Interviewer: Our surface is a helix and its neighbouring strands on acylphosphatase from Rhodobacterales, and our binder is a nanobody, numbered sequentially.

Target: MTTVAMKARVTGRVQGVAFRTWARAEALRHGLTGWVRNEPDGSVRALLMGPSDSVADMVRHMGRGPGAASVKDVLTERTDPDPGISGFSITG

Starting binder: QVQLVESGGGLVQAGGSLRLSCAVSGRTSSIQEVGWFRQAPGKEREFVAGISWSSGSPYVADSAKGRFTISRDNAKNSVYLQMDSLKPEDTALYYCAAGVVGSRLGLKSDRAYLYWGQGTQVTVSS

Here is the predicted structure of the unmutated complex.
Amino acid sequence: MTTVAMKARVTGRVQGVAFRTWARAEALRHGLTGWVRNEPDGSVRALLMGPSDSVADMVRHMGRGPGAASVKDVLTERTDPDPGISGFSITG
Amino acid sequence: QVQLVESGGGLVQAGGSLRLSCAVSGRTSSIQEVGWFRQAPGKEREFVAGISWSSGSPYVADSAKGRFTISRDNAKNSVYLQMDSLKPEDTALYYCAAGVVGSRLGLKSDRAYLYWGQGTQVTVSS
Repeated sequence: MTTVAMKARVTGRVQGVAFRTWARAEALRHGLTGWVRNEPDGSVRALLMGPSDSVADMVRHMGRGPGAASVKDVLTERTDPDPGISGFSITG
Repeated sequence: QVQLVESGGGLVQAGGSLRLSCAVSGRTSSIQEVGWFRQAPGKEREFVAGISWSSGSPYVADSAKGRFTISRDNAKNSVYLQMDSLKPEDTALYYCAAGVVGSRLGLKSDRAYLYWGQGTQVTVSS
């Protein structure tokens, strides 16, 4: 199994709509580690680590988000996996 | 897994043409974009051309504009890079890559692409 890490930036109406709690639940269901946080500019950022297909599925799900969200874009950037991170947490 | 296999590289004289192929297999339903990158010895990998997997909308880097054309064959799950008017500066290892997000700001960055092929060598002699 190849572990990859992707940073994601999600834009649109994505704060105040339970996006982070939804994202954590979805990431854990896919066996991913990482984090999700709100940013001051209104976006949500995440680090997604795990098998490449699980990361790909999570990115696709983030394009829809929870029912209250209105996602405009999901922008991704591959990065090196961070072995110091376990679980999936809301950091901001 | 998604697998990408490049073919069609080789040696060609300046001014000549080559057509590169990228066969895409595996979990292709997750793919949104396919792109071509190249890396010359001692240089960083650079974007050449990309195409939307669903719509077939192409995008070509400025350095290749007017000389290279990217296209897709839906039936064969393949993407092609037609390279015309080749120059010695086009000599490089050419990579096919696939991304799982739409064709927005990250299309040109190799870090936006999750899956990568092994590459096919193109050598343009003067």

Designer: All structures and outcomes here come from computation, not experiment. Each variant is compared with the reference, the best design so far. Mutations are in the binder, and the residues they contact are the target's.

Interviewer: Consider Y115->K in CDR3. The starting pose is uncertain, leaving the tyrosine's contacts unknown. Does predicted binding rise, fall or hold?

Designer: It falls. The variant has no reliable pose either, so contacts cannot explain why.

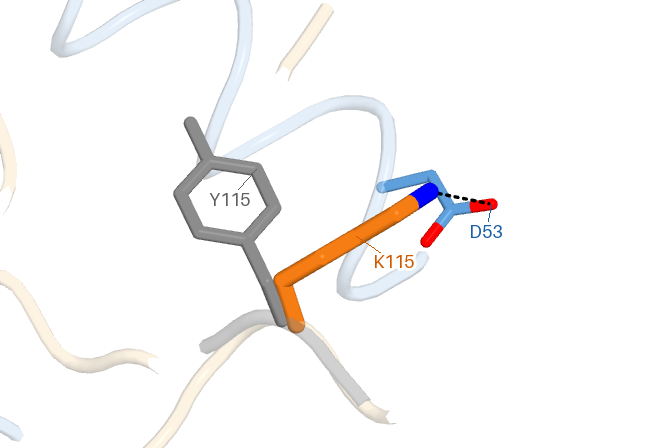
Y115->K near target D53, overlaid with the old side chain gray, the new orange and target residues blue. The close-ups each come from a single predicted structure, whose polar contacts are dashed; a bond that most other predictions lack is treated as absent in the text.

Interviewer: Does R111->F/A112->R/Y113->W, also at CDR3 positions with unknown contacts, undermine the reference?

Designer: Yes, predicted binding weakens, and the placement stays unresolved.

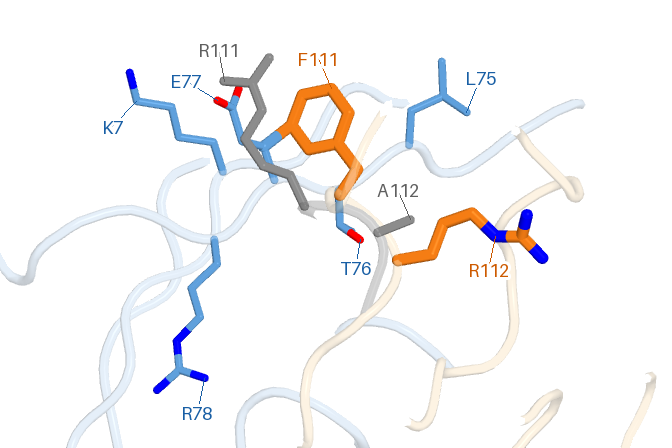
R111->F/A112->R overlaid near target K7 and L75 through R78.

Interviewer: True or false: A112->E, in that same unplaced loop, changes binding very little.

Designer: False; predicted binding improves greatly, and this becomes the reference. A clear pose emerges, with E112's backbone hydrogen-bonding to T76, though that doesn't explain why glutamate helps.

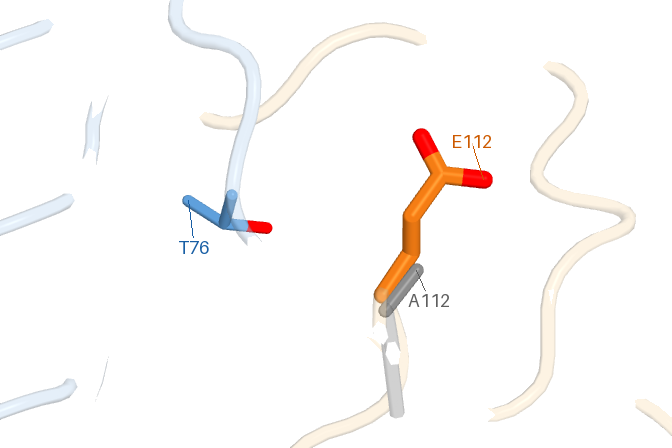
A112->E beside target T76.

Interviewer: What would you expect from R27->A/R111->W/L114->F? R27 in CDR1 forms salt bridges with D53 and D57, R111 pairs with E77, and L114 rests against V4, M6 and A56.

Designer: Expect much weaker binding, with no dependable pose. Lost charge pairs or crowding of the hydrophobic patch could be responsible.

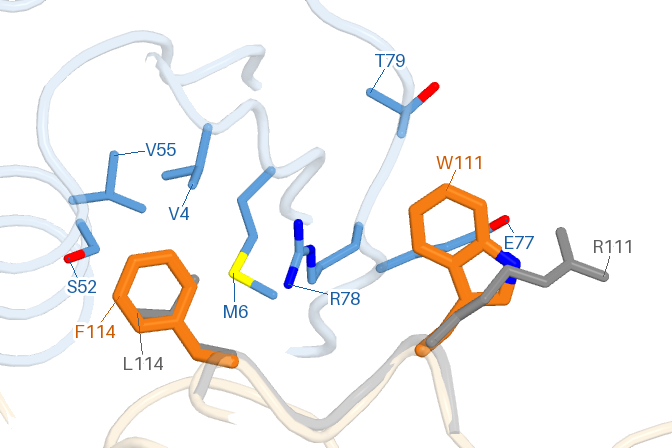
R111->W/L114->F overlaid near target V4, M6, E77 and R78.

Interviewer: Y115 lies against S52 and A56 and hydrogen-bonds to D53. Is Y115->Q beneficial, detrimental or neutral?

Designer: Strongly detrimental in the prediction, and the pose becomes uncertain. Glutamine can hydrogen-bond, but probably cannot replace the ring's reach and packing.

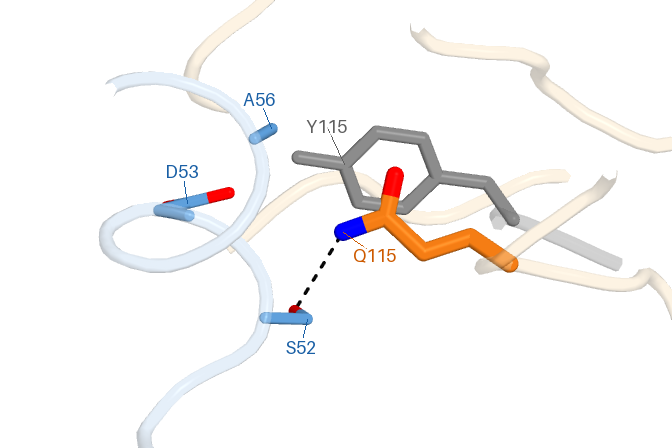
Y115->Q beside target S52, D53 and A56.

Interviewer: Consider G102->S/E112->I. G102 in CDR3 grazes V59, R60, G63 and V74, while E112's backbone bonds to T76. Does binding rise, fall or hold?

Designer: Predicted binding falls sharply. No trustworthy pose remains, and neither mutation can be singled out.

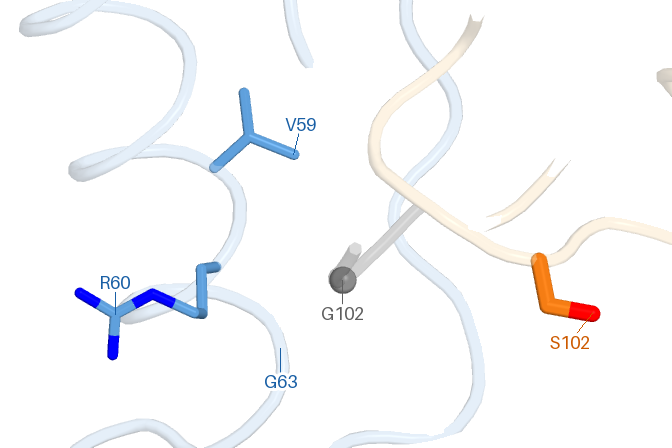
G102->S overlaid near target V59, R60 and G63.

Interviewer: S103 brushes V59, V74 and T76, and E112 has that backbone bond. Does S103->T/E112->G undermine the reference?

Designer: Yes, severely, by prediction. The binder loses its defined placement; glycine might loosen the loop, but threonine could also contribute.

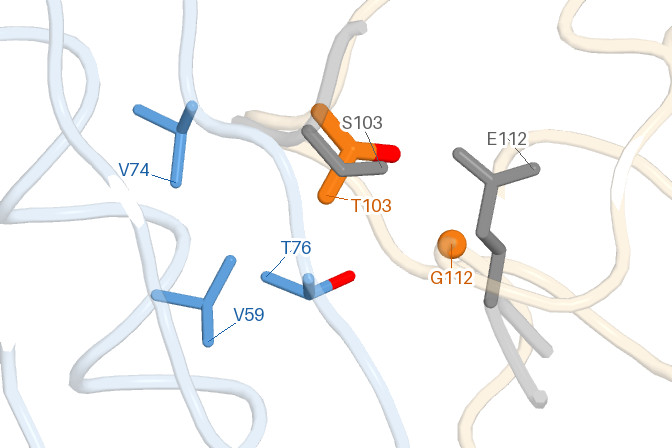
S103->T/E112->G beside target V59, V74 and T76.

Interviewer: True or false: S30->R/G102->S changes binding very little. S30 in CDR1 has no lasting partner, and G102 only glancing ones.

Designer: False; modelled binding deteriorates greatly. R30 pairs with D53 and D57, binder R27 loses those bridges, and S102 finds no stable contact. The arginines may be competing for one acidic patch.

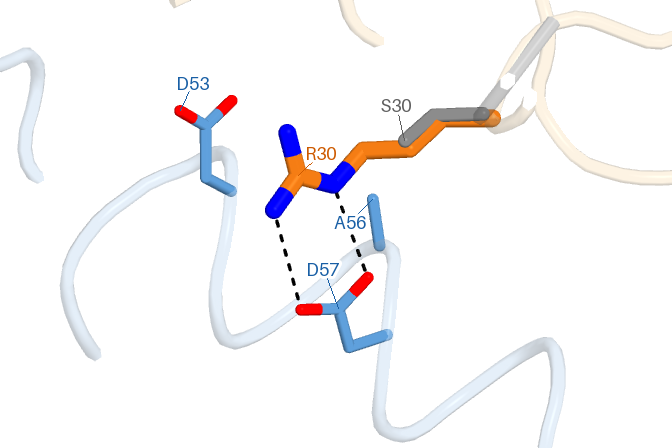
S30->R beside target D53, A56 and D57.

Interviewer: What would you expect from V101->G/G102->S? V101 leans on R60 and shares a backbone bond with it, while G102 skims the surface.

Designer: Expect roughly unchanged binding, so the reference stays. S102 hydrogen-bonds to V74's backbone and binder S30 gains helix contacts, but binder R104 lets go of V74 and L75. Gains and losses seem to cancel.

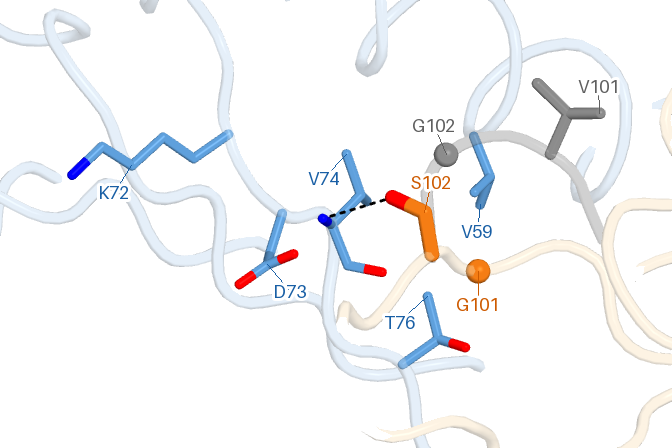
V101->G/G102->S overlaid near target V59, D73 and V74.

Interviewer: Choose a label for S29->E/V101->G/G102->S, that same pair plus a CDR1 position without steady contacts: beneficial, detrimental or neutral?

Designer: Beneficial in the model, and all three carry forward. The pose shifts, S102 again bonds to V74, and E29 settles against R60. The previous variant points to E29 as the difference, perhaps because attraction to R60 outweighs repulsion from nearby D57.

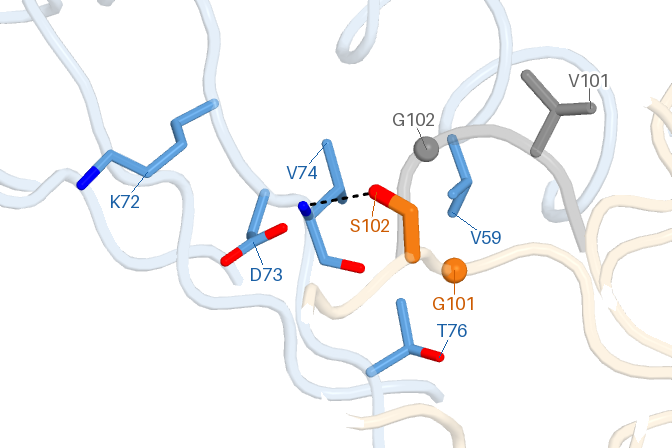
V101->G/G102->S overlaid near target V59, V74 and T76.

Interviewer: Consider R27->N/S30->W/R111->Y. R27 bridges to D53 and D57, S30 hydrogen-bonds to A56, D57 and R60, and R111 holds E77 and R78. Does binding rise, fall or hold?

Designer: Computed binding drops steeply, leaving no credible pose. Removing two positive charges and adding bulk plausibly suits this acidic surface poorly.

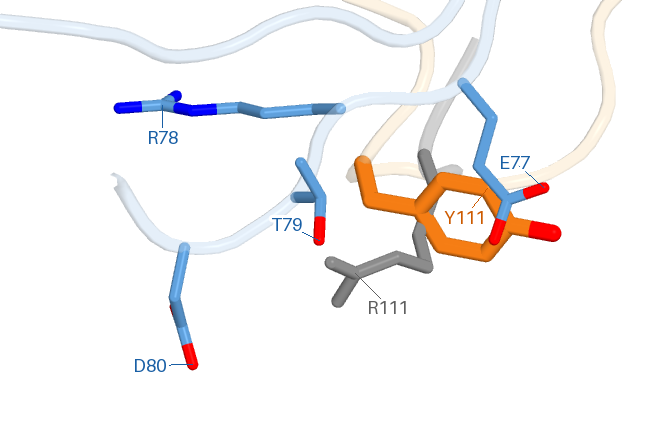
R111->Y beside target E77 through D80.

Interviewer: S103 now lightly touches D73 and L75. Does S103->H undermine the reference?

Designer: No, predicted binding keeps pace, though the mutation isn't kept. Histidine packs against L75 while binder R104 loses its packing against K72, apparently an even trade.

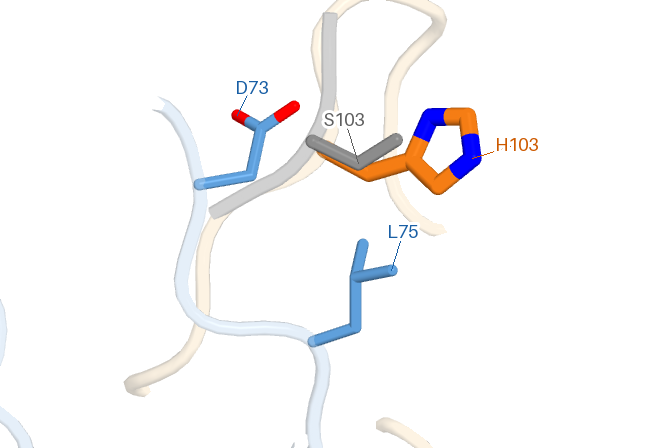
S103->H beside target D73 and L75.

Interviewer: True or false: R104->K changes binding very little. R104 pairs with D73 and lies against the positive K72.

Designer: True, as modelled, and arginine stays. Lysine only grazes D73, suggesting that a salt bridge so near a like charge is worth little.

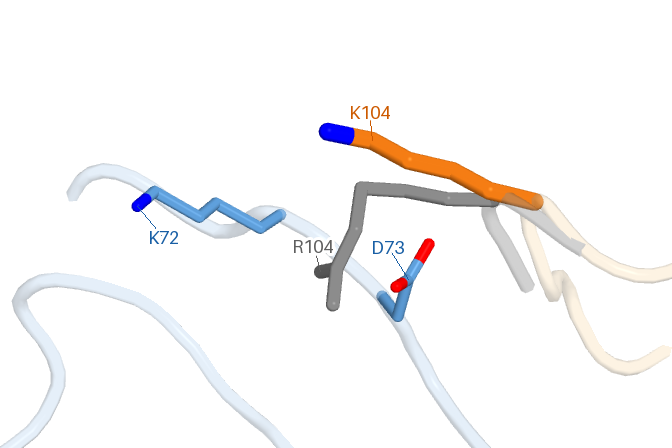
R104->K beside target K72 and D73.

Interviewer: What would you expect from Y113->K/Y115->F? Y113's backbone bonds to R78, and Y115's hydroxyl to D53.

Designer: Expect far weaker binding and an unresolved pose. Phenylalanine lacks that hydroxyl, and lysine brings positive charge near R78; either might hurt.

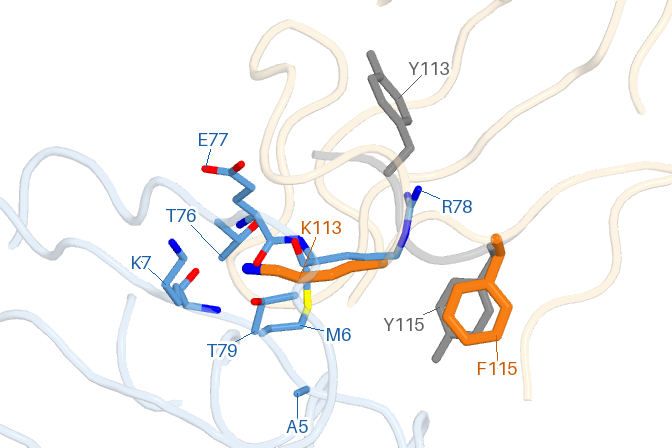
Y113->K/Y115->F overlaid near target M6, K7 and R78.

Interviewer: R27 still bridges to D53 and D57, and S30 bonds to A56, D57 and R60. Is R27->G/S30->R beneficial, detrimental or neutral?

Designer: Predicted to be beneficial, and both join the reference. G27 makes no lasting contact, R30 takes over both bridges while packing against the helix, and binder Y115 gains contacts with S52. Unlike before, R30 has no rival arginine, which may explain the contrast.

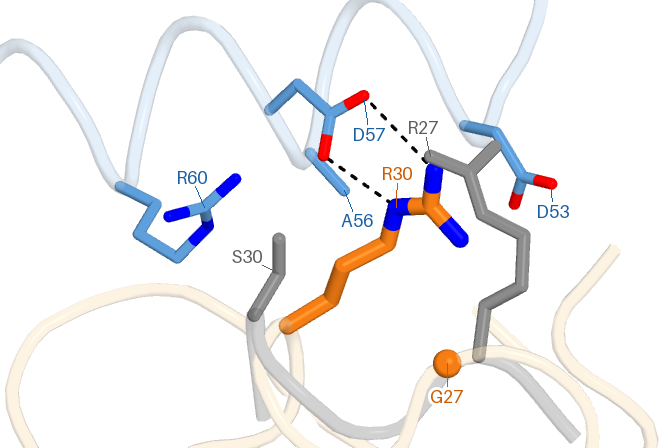
R27->G/S30->R beside target D53, A56, D57 and R60.

Interviewer: Consider R111->I/E112->Y/L114->V. R111 contacts E77 and R78, E112 now just brushes T76, and L114 covers V4, M6 and A56. Does binding rise, fall or hold?

Designer: It falls a long way in the prediction. I111 keeps both contacts and Y112 meets E77, but V114 misses A56. Shorter reach or lost positive charge near E77 may matter, though such modest contact changes hardly explain the drop.

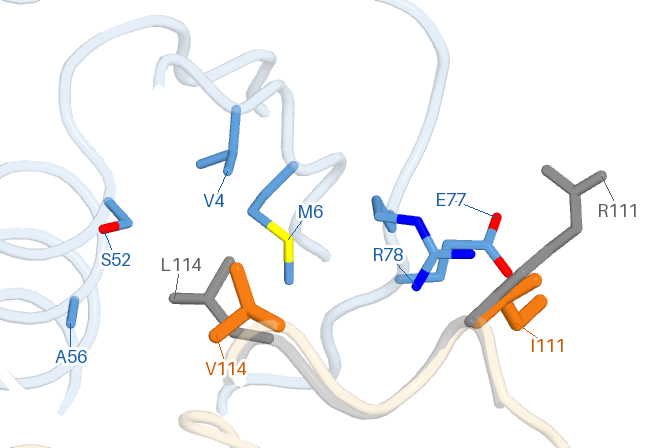
R111->I/L114->V beside target V4, M6, A56 and E77.

Interviewer: V100 sits against A56 and V59, G101 skims V59, V74 and T76, and R104 rests on L75. Does V100->Y/G101->F/R104->W undermine the reference?

Designer: Yes, predicted binding is far weaker, with no convincing pose. Three aromatic side chains may be too bulky for this stretch of CDR3.

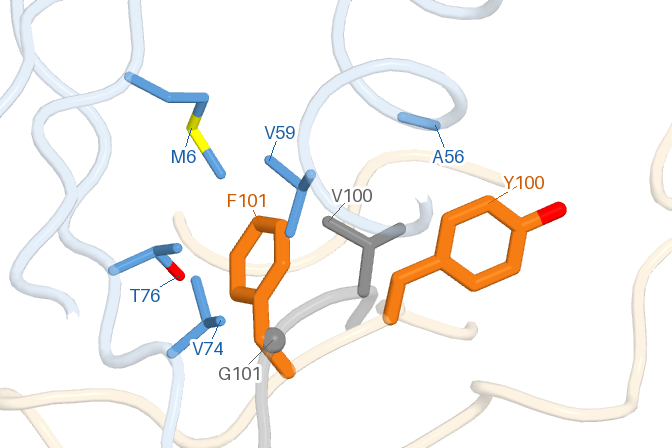
V100->Y/G101->F beside target A56, V59, V74 and T76.

Interviewer: Which design comes out best overall?

Designer: The one carrying R27->G/S29->E/S30->R/V101->G/G102->S/A112->E, with a confidently modelled interface and far better predicted binding than the start.

Final binder: QVQLVESGGGLVQAGGSLRLSCAVSGGTERIQEVGWFRQAPGKEREFVAGISWSSGSPYVADSAKGRFTISRDNAKNSVYLQMDSLKPEDTALYYCAAGVGSSRLGLKSDREYLYWGQGTQVTVSS

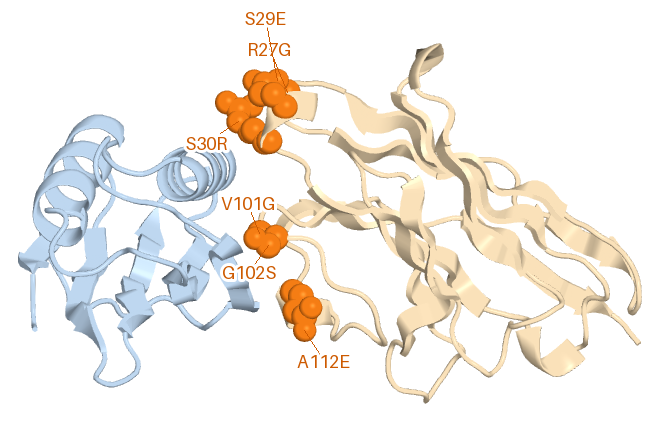
The final complex, with the target pale blue, the binder pale orange and mutated side chains as orange spheres.

Interviewer: What does this target want from a binder?

Designer: Along the helix, the predictions favor one arginine, at binder position 30, facing D53 and D57, glutamate at 29 against R60, and tyrosine at 115 reaching S52, D53 and A56. Aliphatic V100 and L114 cover the target's hydrophobic V4, M6, A56 and V59.

Along the strand, they favor small residues at 101 and 102, with S102 bonding to V74's backbone, and retain R111 against E77 and R78. Glutamate at 112 is favored for reasons the contacts leave unclear, while 103 tolerates histidine and 104 lysine.

They disfavor replacing Y115. Less certainly, since these mutations come in combinations, they also disfavor arginines at both 27 and 30, resizing L114, and loading positions 100, 101 and 104 with aromatics.